# Editing a nanobody against 4a-hydroxytetrahydrobiopterin dehydratase

The target is 4a-hydroxytetrahydrobiopterin dehydratase from a Betaproteobacteria bacterium.

Target sequence: MTANLKQSIDPNVFVDRLQAALSSMEIHNQAWRIRDTGTMIERHFHFADFRSGFAFMAHMALFSEHLDHHPSWTQDYKNLLITLQTHDLGGLSELDLQWAVEAERLFCTNTR

Starting nanobody, numbered sequentially along the chain: EVQLVESGGGLVQAGGSLRLSCVASGITVSNNELAWYRQPPGNERDWVATIDVDRLFYADSVKGRFTVSRDNAKNTLYLQMNSLEPEDTATYYCWDYDREIWGQGTLVTVSS

Backbone model:
Amino acid sequence: MTANLKQSIDPNVFVDRLQAALSSMEIHNQAWRIRDTGTMIERHFHFADFRSGFAFMAHMALFSEHLDHHPSWTQDYKNLLITLQTHDLGGLSELDLQWAVEAERLFCTNTR
Amino acid sequence: EVQLVESGGGLVQAGGSLRLSCVASGITVSNNELAWYRQPPGNERDWVATIDVDRLFYADSVKGRFTVSRDNAKNTLYLQMNSLEPEDTATYYCWDYDREIWGQGTLVTVSS
């Protein structure tokens, strides 16, 4: 599955597809931002406490291993900044989309 | 009742500097987790920085150029913006995480 997902996606198409996927899960606040001339996507999450952020990262770390696709991210206390890209394509792919969708699903399920 | 009022926006040349103010009432800036966000024309709100008592956290796009500070006597949060770029053009907002309250915003225009 993952090997066939490494195809470049136009940034405008990527955003539309992300919005559609989130809407189908009744998540209406799309906060991912295109960066670096369309080659990266970025998201800031704020958590109620450190352990909630760490637990989120632990889940997403396991998901990253399953997907064989990993983010660049920084946690500082309650704040998590995430950057996604498909490095060998120099852009965005289905792997970035699937990762972002799972992250939003998990965040919505666990938010407070 | 909490209110946040932003000011200090205006027109500035690329490479210039500007300081924004956010005057709070109903909360104290020293005891609350606050953030700066910005909304570029025709786009969604984008996180800029968070201040939580003793911690500051910045978006990568502004790190090293923007500095958050506060004046507890004036109950005011500041955003010092240096080395401004046209991409920094946006309406800038204060945000209170606990009460989920926005200010009315202040417009910053950076011309090339």

Every structure and outcome here is predicted; none is measured.

## Variant 1

Problem: The binder's R55, in CDR2, forms a salt bridge with target D76 and rests against target Y77. Its L56 grazes target D76, and Y97, in CDR3, meets target H46. If R55V+L56M+Y97W were made, would binding suffer?

Solution: Yes, predicted binding suffers badly, and the starting design remains the parent sequence. No reliable binding geometry emerges. Removing the salt bridge may contribute, but no edit is tested alone.

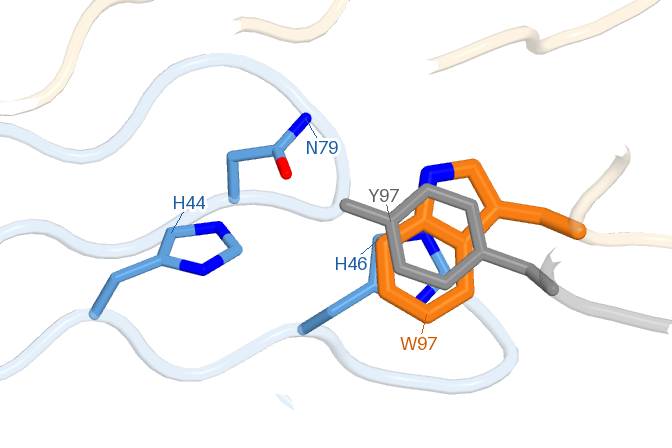
Y97W beside target H44, H46 and N79, with the old side chain gray, the new one orange and target residues blue. In every panel, a dashed line is a polar contact in that particular model; the description keeps to bonds found in a majority of the models.

## Variant 2

Problem: In CDR2, T50 contacts target N79, D52 brushes target Y77 and K78, and R55 pairs with target D76. Following T50Y+D52K+R55W, how does the binder compare with the parent sequence?

Solution: It is predicted to bind far worse and is dropped. Its placement is uncertain, plausibly because it puts a positive charge near target K78 and removes the one facing target D76.

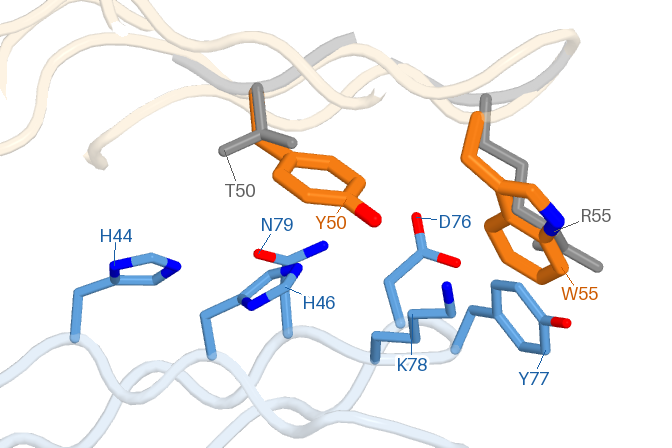
R55W+T50Y laid onto the parent's pose, near target D76, Y77 and N79.

## Variant 3

Problem: E33, in CDR1, hydrogen-bonds to target H46 and forms a salt bridge with target K78. F57, in CDR2, lies across target T74, D76, N79 and L81. Predict the direction in which E33D+F57Y shifts affinity.

Solution: Neither direction; predicted affinity is about the same, and the parent sequence stays. The shorter D33 keeps both partners, while Y57 contacts target D76 and N79. The binder shifts, its W47 leaving target L81 and its T50 leaving target N79. Retaining an acid and an aromatic ring may explain the tolerance.

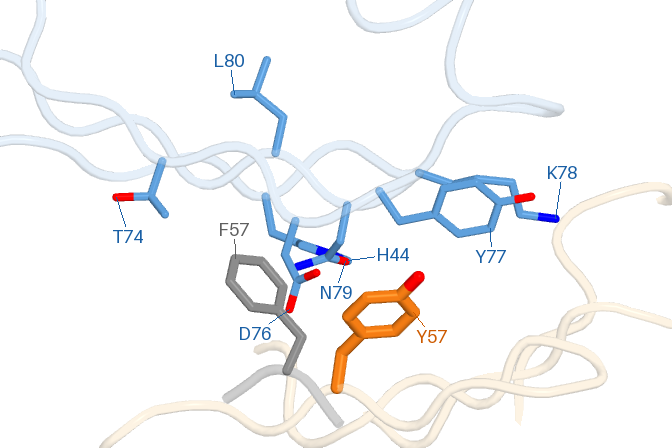
F57Y among target T74, D76 and N79.

## Variant 4

Problem: E33 engages target H46 and K78, L56 grazes target D76, and F57 covers the patch around target N79. Does E33D+L56T+F57Y compromise binding?

Solution: No, it is a predicted improvement and becomes the parent sequence. In a shifted pose, Y57 meets target H46, Y77 and N79, and the binder's T50 and D52 also reach H46. D33 keeps its hydrogen bond, D52 takes over the salt bridge to target K78, and some framework contacts lapse.

Only L56T separates this from variant 3, so it earns the credit in this background. T56 has no steady target contact, which suggests an indirect effect on how CDR2 sits.

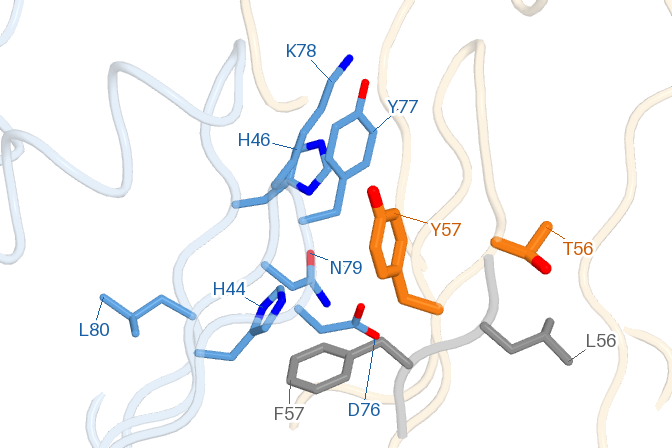
F57Y+L56T near target H46, D76, Y77 and N79.

## Variant 5

Problem: D33 hydrogen-bonds to target H46. D54, in CDR2, hydrogen-bonds to target Y77 and pairs with target K78, while Y57 lies against target H46, Y77 and N79. Should D33T+D54Y+Y57N be a priority to make?

Solution: No, predicted binding falls steeply, with no dependable pose. Losing two acids and the ring at position 57 probably removes both polar pairing and close packing.

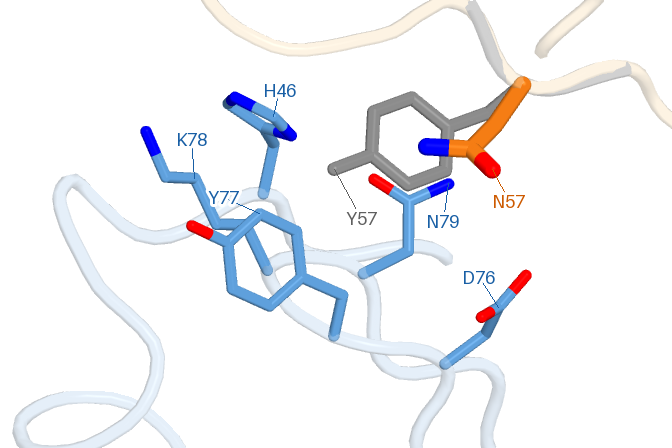
Y57N overlaid on the parent's pose, beside target H46, Y77 and N79.

## Variant 6

Problem: The binder's D52 and R55 form salt bridges with target K78 and D76, respectively. Does D52E+R55I undermine what the parent sequence does well?

Solution: Yes, predicted binding is much weaker, and the edits are discarded. The complex cannot be modelled reliably. The longer acid may fit poorly, and isoleucine offers target D76 no polar partner.

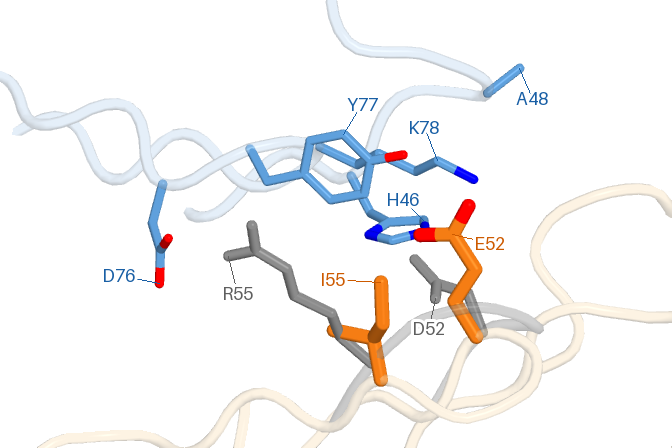
D52E+R55I laid onto the parent's pose, with target H46, D76 and K78.

## Variant 7

Problem: Y57 contacts target H46, Y77 and N79, and Y97 also leans on target H46. If Y57F+Y97D were made, would binding suffer?

Solution: Yes, it is expected to suffer greatly, so the parent sequence stays. No clear pose emerges. The hydroxyl at 57, the ring at 97 or both may help seat the binder around target H46.

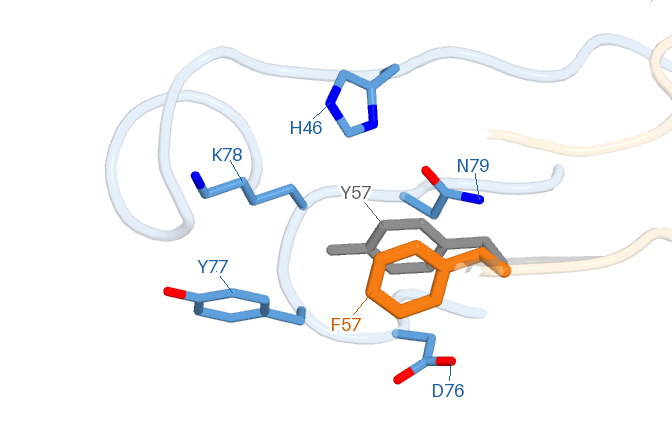
Y57F superimposed on the parent's pose, near target H46, Y77 and N79.

## Variant 8

Problem: V53, in CDR2, and D98 and E100, in CDR3, make no lasting contact with the target. Following V53P+D98E+E100Q, how does binding compare with that of the parent sequence?

Solution: It is predicted to be better, and all three edits carry forward. Q100 just reaches target T111, and D33 gains a salt bridge to target K78. The edited residues' own contacts do not explain the gain, though proline might steady CDR2.

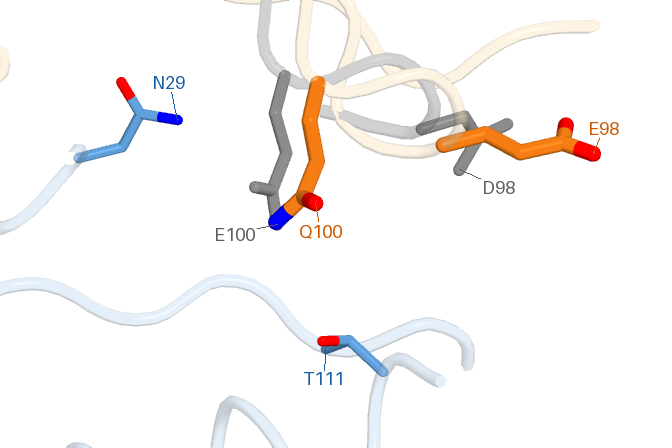
E100Q+D98E with target N29 and T111.

## Variant 9

Problem: D33 hydrogen-bonds to target H46 and pairs with target K78, while T50 sits against the same histidine. Predict the direction in which D33A+T50S shifts affinity.

Solution: Downward; predicted affinity drops sharply, and the variant is set aside. A33 still touches target H46 but loses both polar interactions, and S50 only skims target H44. D52 now hydrogen-bonds to target H46, and D54 replaces it in pairing with target K78. This rearrangement apparently cannot make up for the missing acid, although D33A is not tested alone.

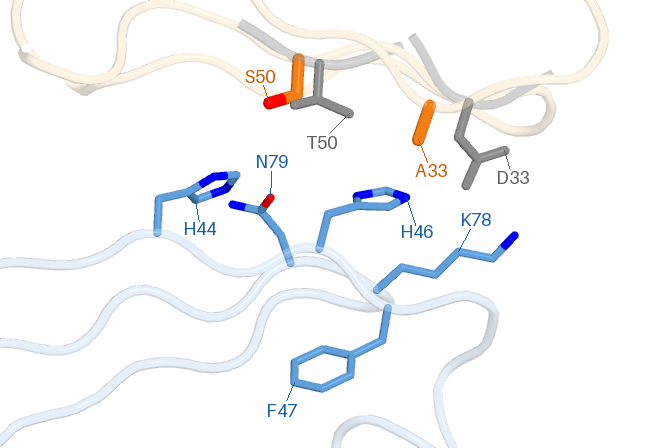
D33A+T50S near target H44, H46 and K78.

## Variant 10

Problem: T50 contacts target H46, and R55 forms a salt bridge with target D76 while lying along target Y77. Does T50S+R55Q compromise binding?

Solution: No, predicted binding improves, and this becomes the parent sequence. Q55 hydrogen-bonds to target D76 and stays against target Y77, so a neutral amide seems sufficient here. S50 brushes target H44 and H46, and D52 loses its salt bridge to target K78. These contacts do not clearly explain the gain. Because T50S is tolerated here, D33A looks the likelier liability in variant 9.

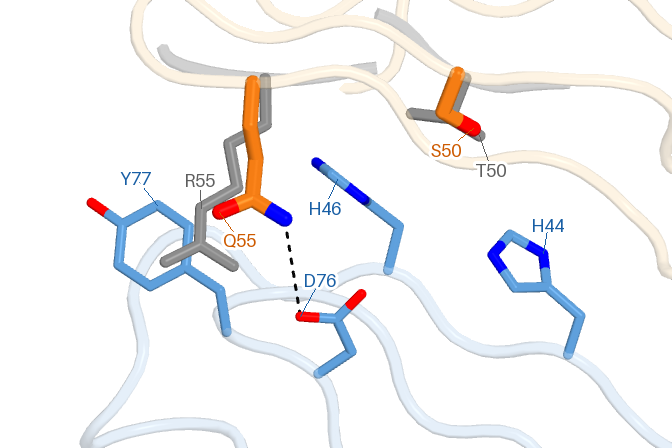
R55Q+T50S with target H44, H46, D76 and Y77.

## Variant 11

Problem: S50 lightly touches target H44 and H46, Y57 nestles against target H46, D76, Y77 and N79, and Y97 meets target H46. Should S50G+Y57I+Y97W be prioritized?

Solution: No, computed binding falls far below the parent's, and the pose is unresolved. Branched isoleucine may be a poor substitute for a flat ring, glycine may loosen the backbone, and tryptophan may be too bulky.

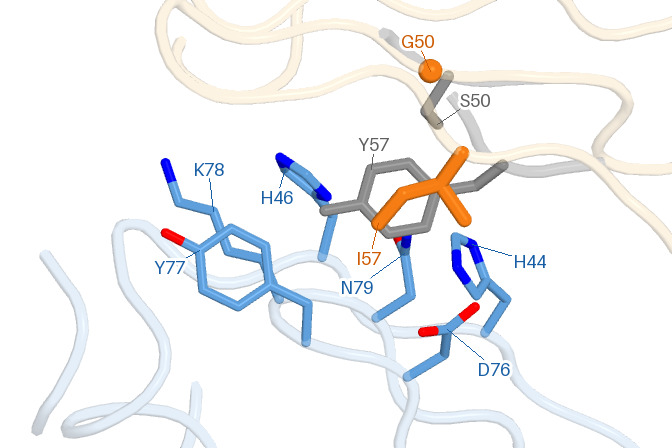
Y57I+S50G near target H44, H46, Y77 and N79.

## Variant 12

Problem: S50 skims target H44 and H46, while Q55 hydrogen-bonds to target D76 and contacts target Y77. Does S50T+Q55Y undermine the parent sequence's binding?

Solution: Yes, the predicted loss is large, and neither edit is kept. T50 regains contact with target H46, and D52 its salt bridge to target K78. However, Y55 only grazes target D76 and Y77, and the binder's D54 and Y57 lose packing against that pair. Since earlier parents carry T50, the bulky tyrosine is the likelier cause.

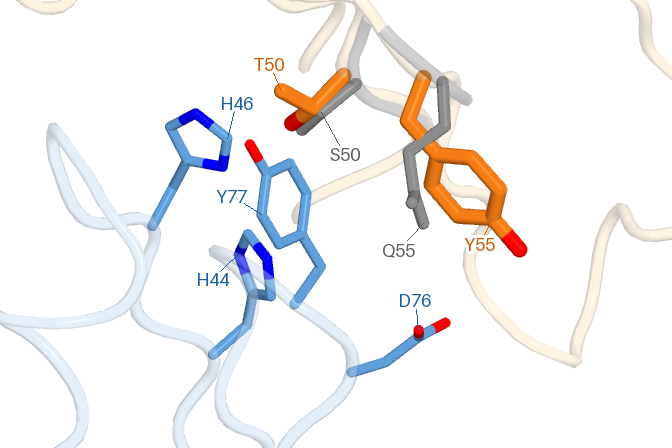
Q55Y+S50T beside target H46, D76 and Y77.

## Variant 13

Problem: D52 rests against target K78, Y57 spans target H46, D76, Y77 and N79, and E98 has no steady partner. If D52Y+Y57F+E98N were made, would binding suffer?

Solution: Yes, predicted binding suffers heavily, and the parent sequence stands. With no trustworthy pose, crowding near target K78 and loss of the binder's Y57 hydroxyl are only possible explanations.

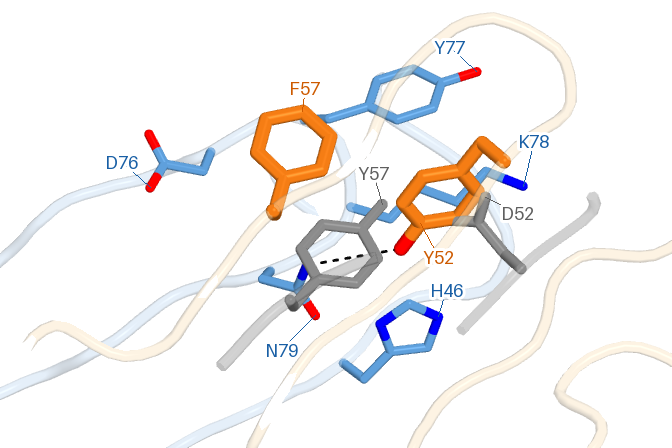
Y57F+D52Y among target H46, Y77, K78 and N79.

## Variant 14

Problem: D52 touches target K78, D54 hydrogen-bonds to target Y77, and Q55 hydrogen-bonds to target D76. Following D52E+D54F+Q55W, how does the binder compare with the parent sequence?

Solution: It is expected to bind far worse and is dropped. No convincing complex forms, perhaps because two large aromatic side chains cannot reproduce the hydrogen bonds of the smaller polar ones.

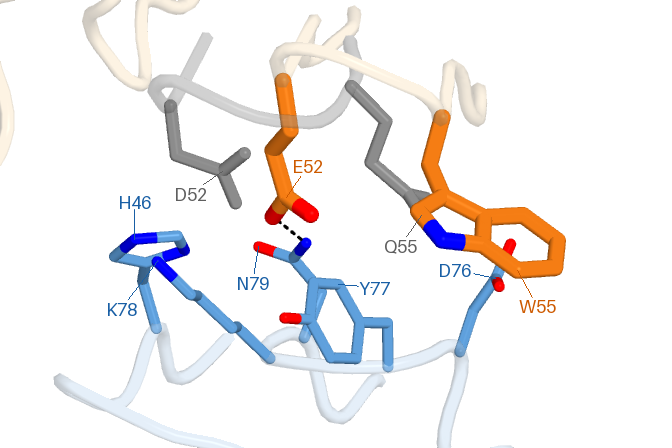
D52E+Q55W near target D76, Y77 and K78.

## Variant 15

Problem: D33 engages target H46 and K78, D52 also contacts that lysine, and D54 hydrogen-bonds to target Y77. Predict which way D33Y+D52Q+D54Y moves affinity.

Solution: Downward; predicted affinity drops a long way, leaving the parent sequence in place. The pose is uncertain. Stripping three acids from around target K78 probably spoils the charge match while adding bulk.

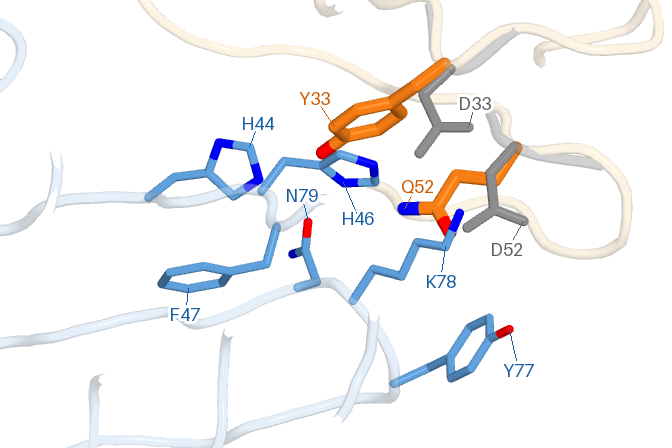
D33Y+D52Q overlaid on the parent's pose, with target H46, Y77 and K78.

## Variant 16

Problem: The binder's D33, Y57 and Y97 all contact target H46, and D33 also pairs with target K78. Does D33R+Y57I+Y97H compromise binding?

Solution: Yes, modelled binding is severely compromised, and the edits are rejected. The binder finds no reliable position. Arginine may repel target K78, and all three of these partners of target H46 change at once.

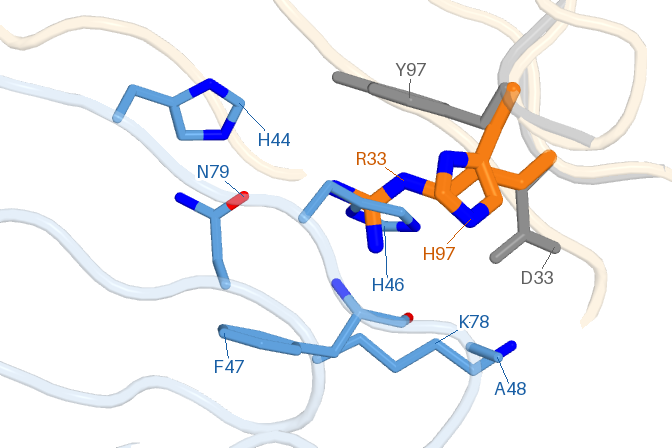
D33R+Y97H laid onto the parent's pose, near target H44, H46 and K78.

## Variant 17

Problem: D33 bonds with target H46 and K78, P53 brushes that lysine, and Y57 lies against target H46, D76, Y77 and N79. Should D33S+P53L+Y57F be prioritized?

Solution: No, predicted binding falls greatly, and the geometry is unsettled. Serine cannot form the salt bridge, though losing the proline or the tyrosine hydroxyl could also matter.

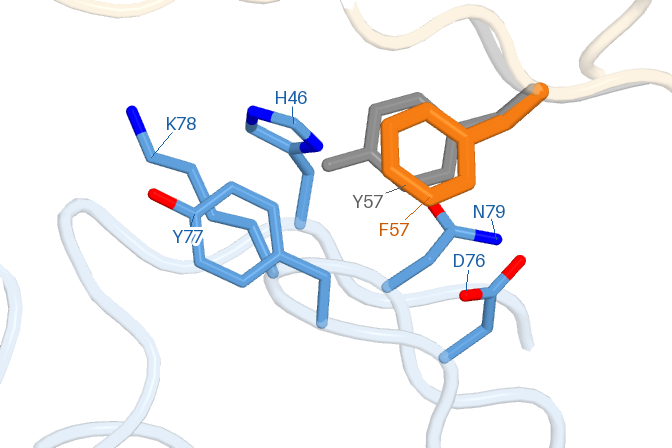
Y57F beside target H46, D76, Y77 and N79.

## The resulting design and what the target wants

Variant 10 is the best overall, with a confidently modelled interface and far better predicted binding than the start. It carries E33D+T50S+V53P+R55Q+L56T+F57Y+D98E+E100Q.

Final sequence: EVQLVESGGGLVQAGGSLRLSCVASGITVSNNDLAWYRQPPGNERDWVASIDPDQTYYADSVKGRFTVSRDNAKNTLYLQMNSLEPEDTATYYCWDYERQIWGQGTLVTVSS

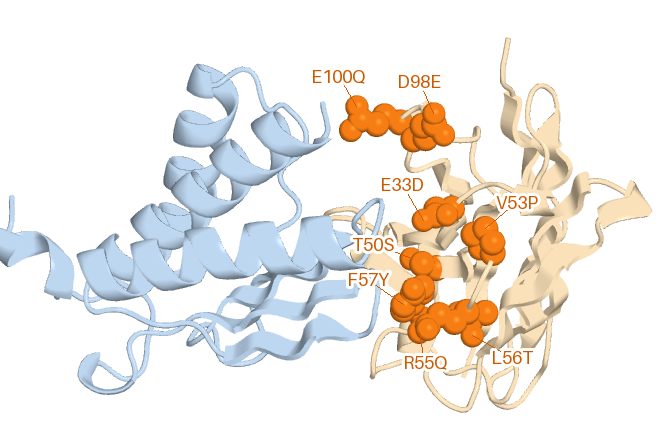
The whole final complex, with the target pale blue, the binder pale orange and side chains that differ from the start as orange spheres.

The predictions favor a binder that surrounds target H46 and complements the target stretch from D76 to N79. They favor an acid at binder position 33, serving target H46 and K78, and short acids at 52 and 54 beside target K78 and Y77. Position 55 suits a flexible hydrogen-bond donor for target D76, glutamine in the best design. Tyrosines at 57 and 97 supply flat surfaces against target H46, while framework W47 lies against target H44 and N79.

Around this core, the favored designs have serine or threonine at 50 and threonine at 56, and they benefit from P53, E98 and Q100 as a group despite little direct contact.

The predictions disfavor variants that remove the acids at 33, 52 or 54, lengthen the one at 52, put hydrophobic or aromatic residues at 55, or replace either tyrosine. These warnings come from combined edits, so each position's share remains an inference.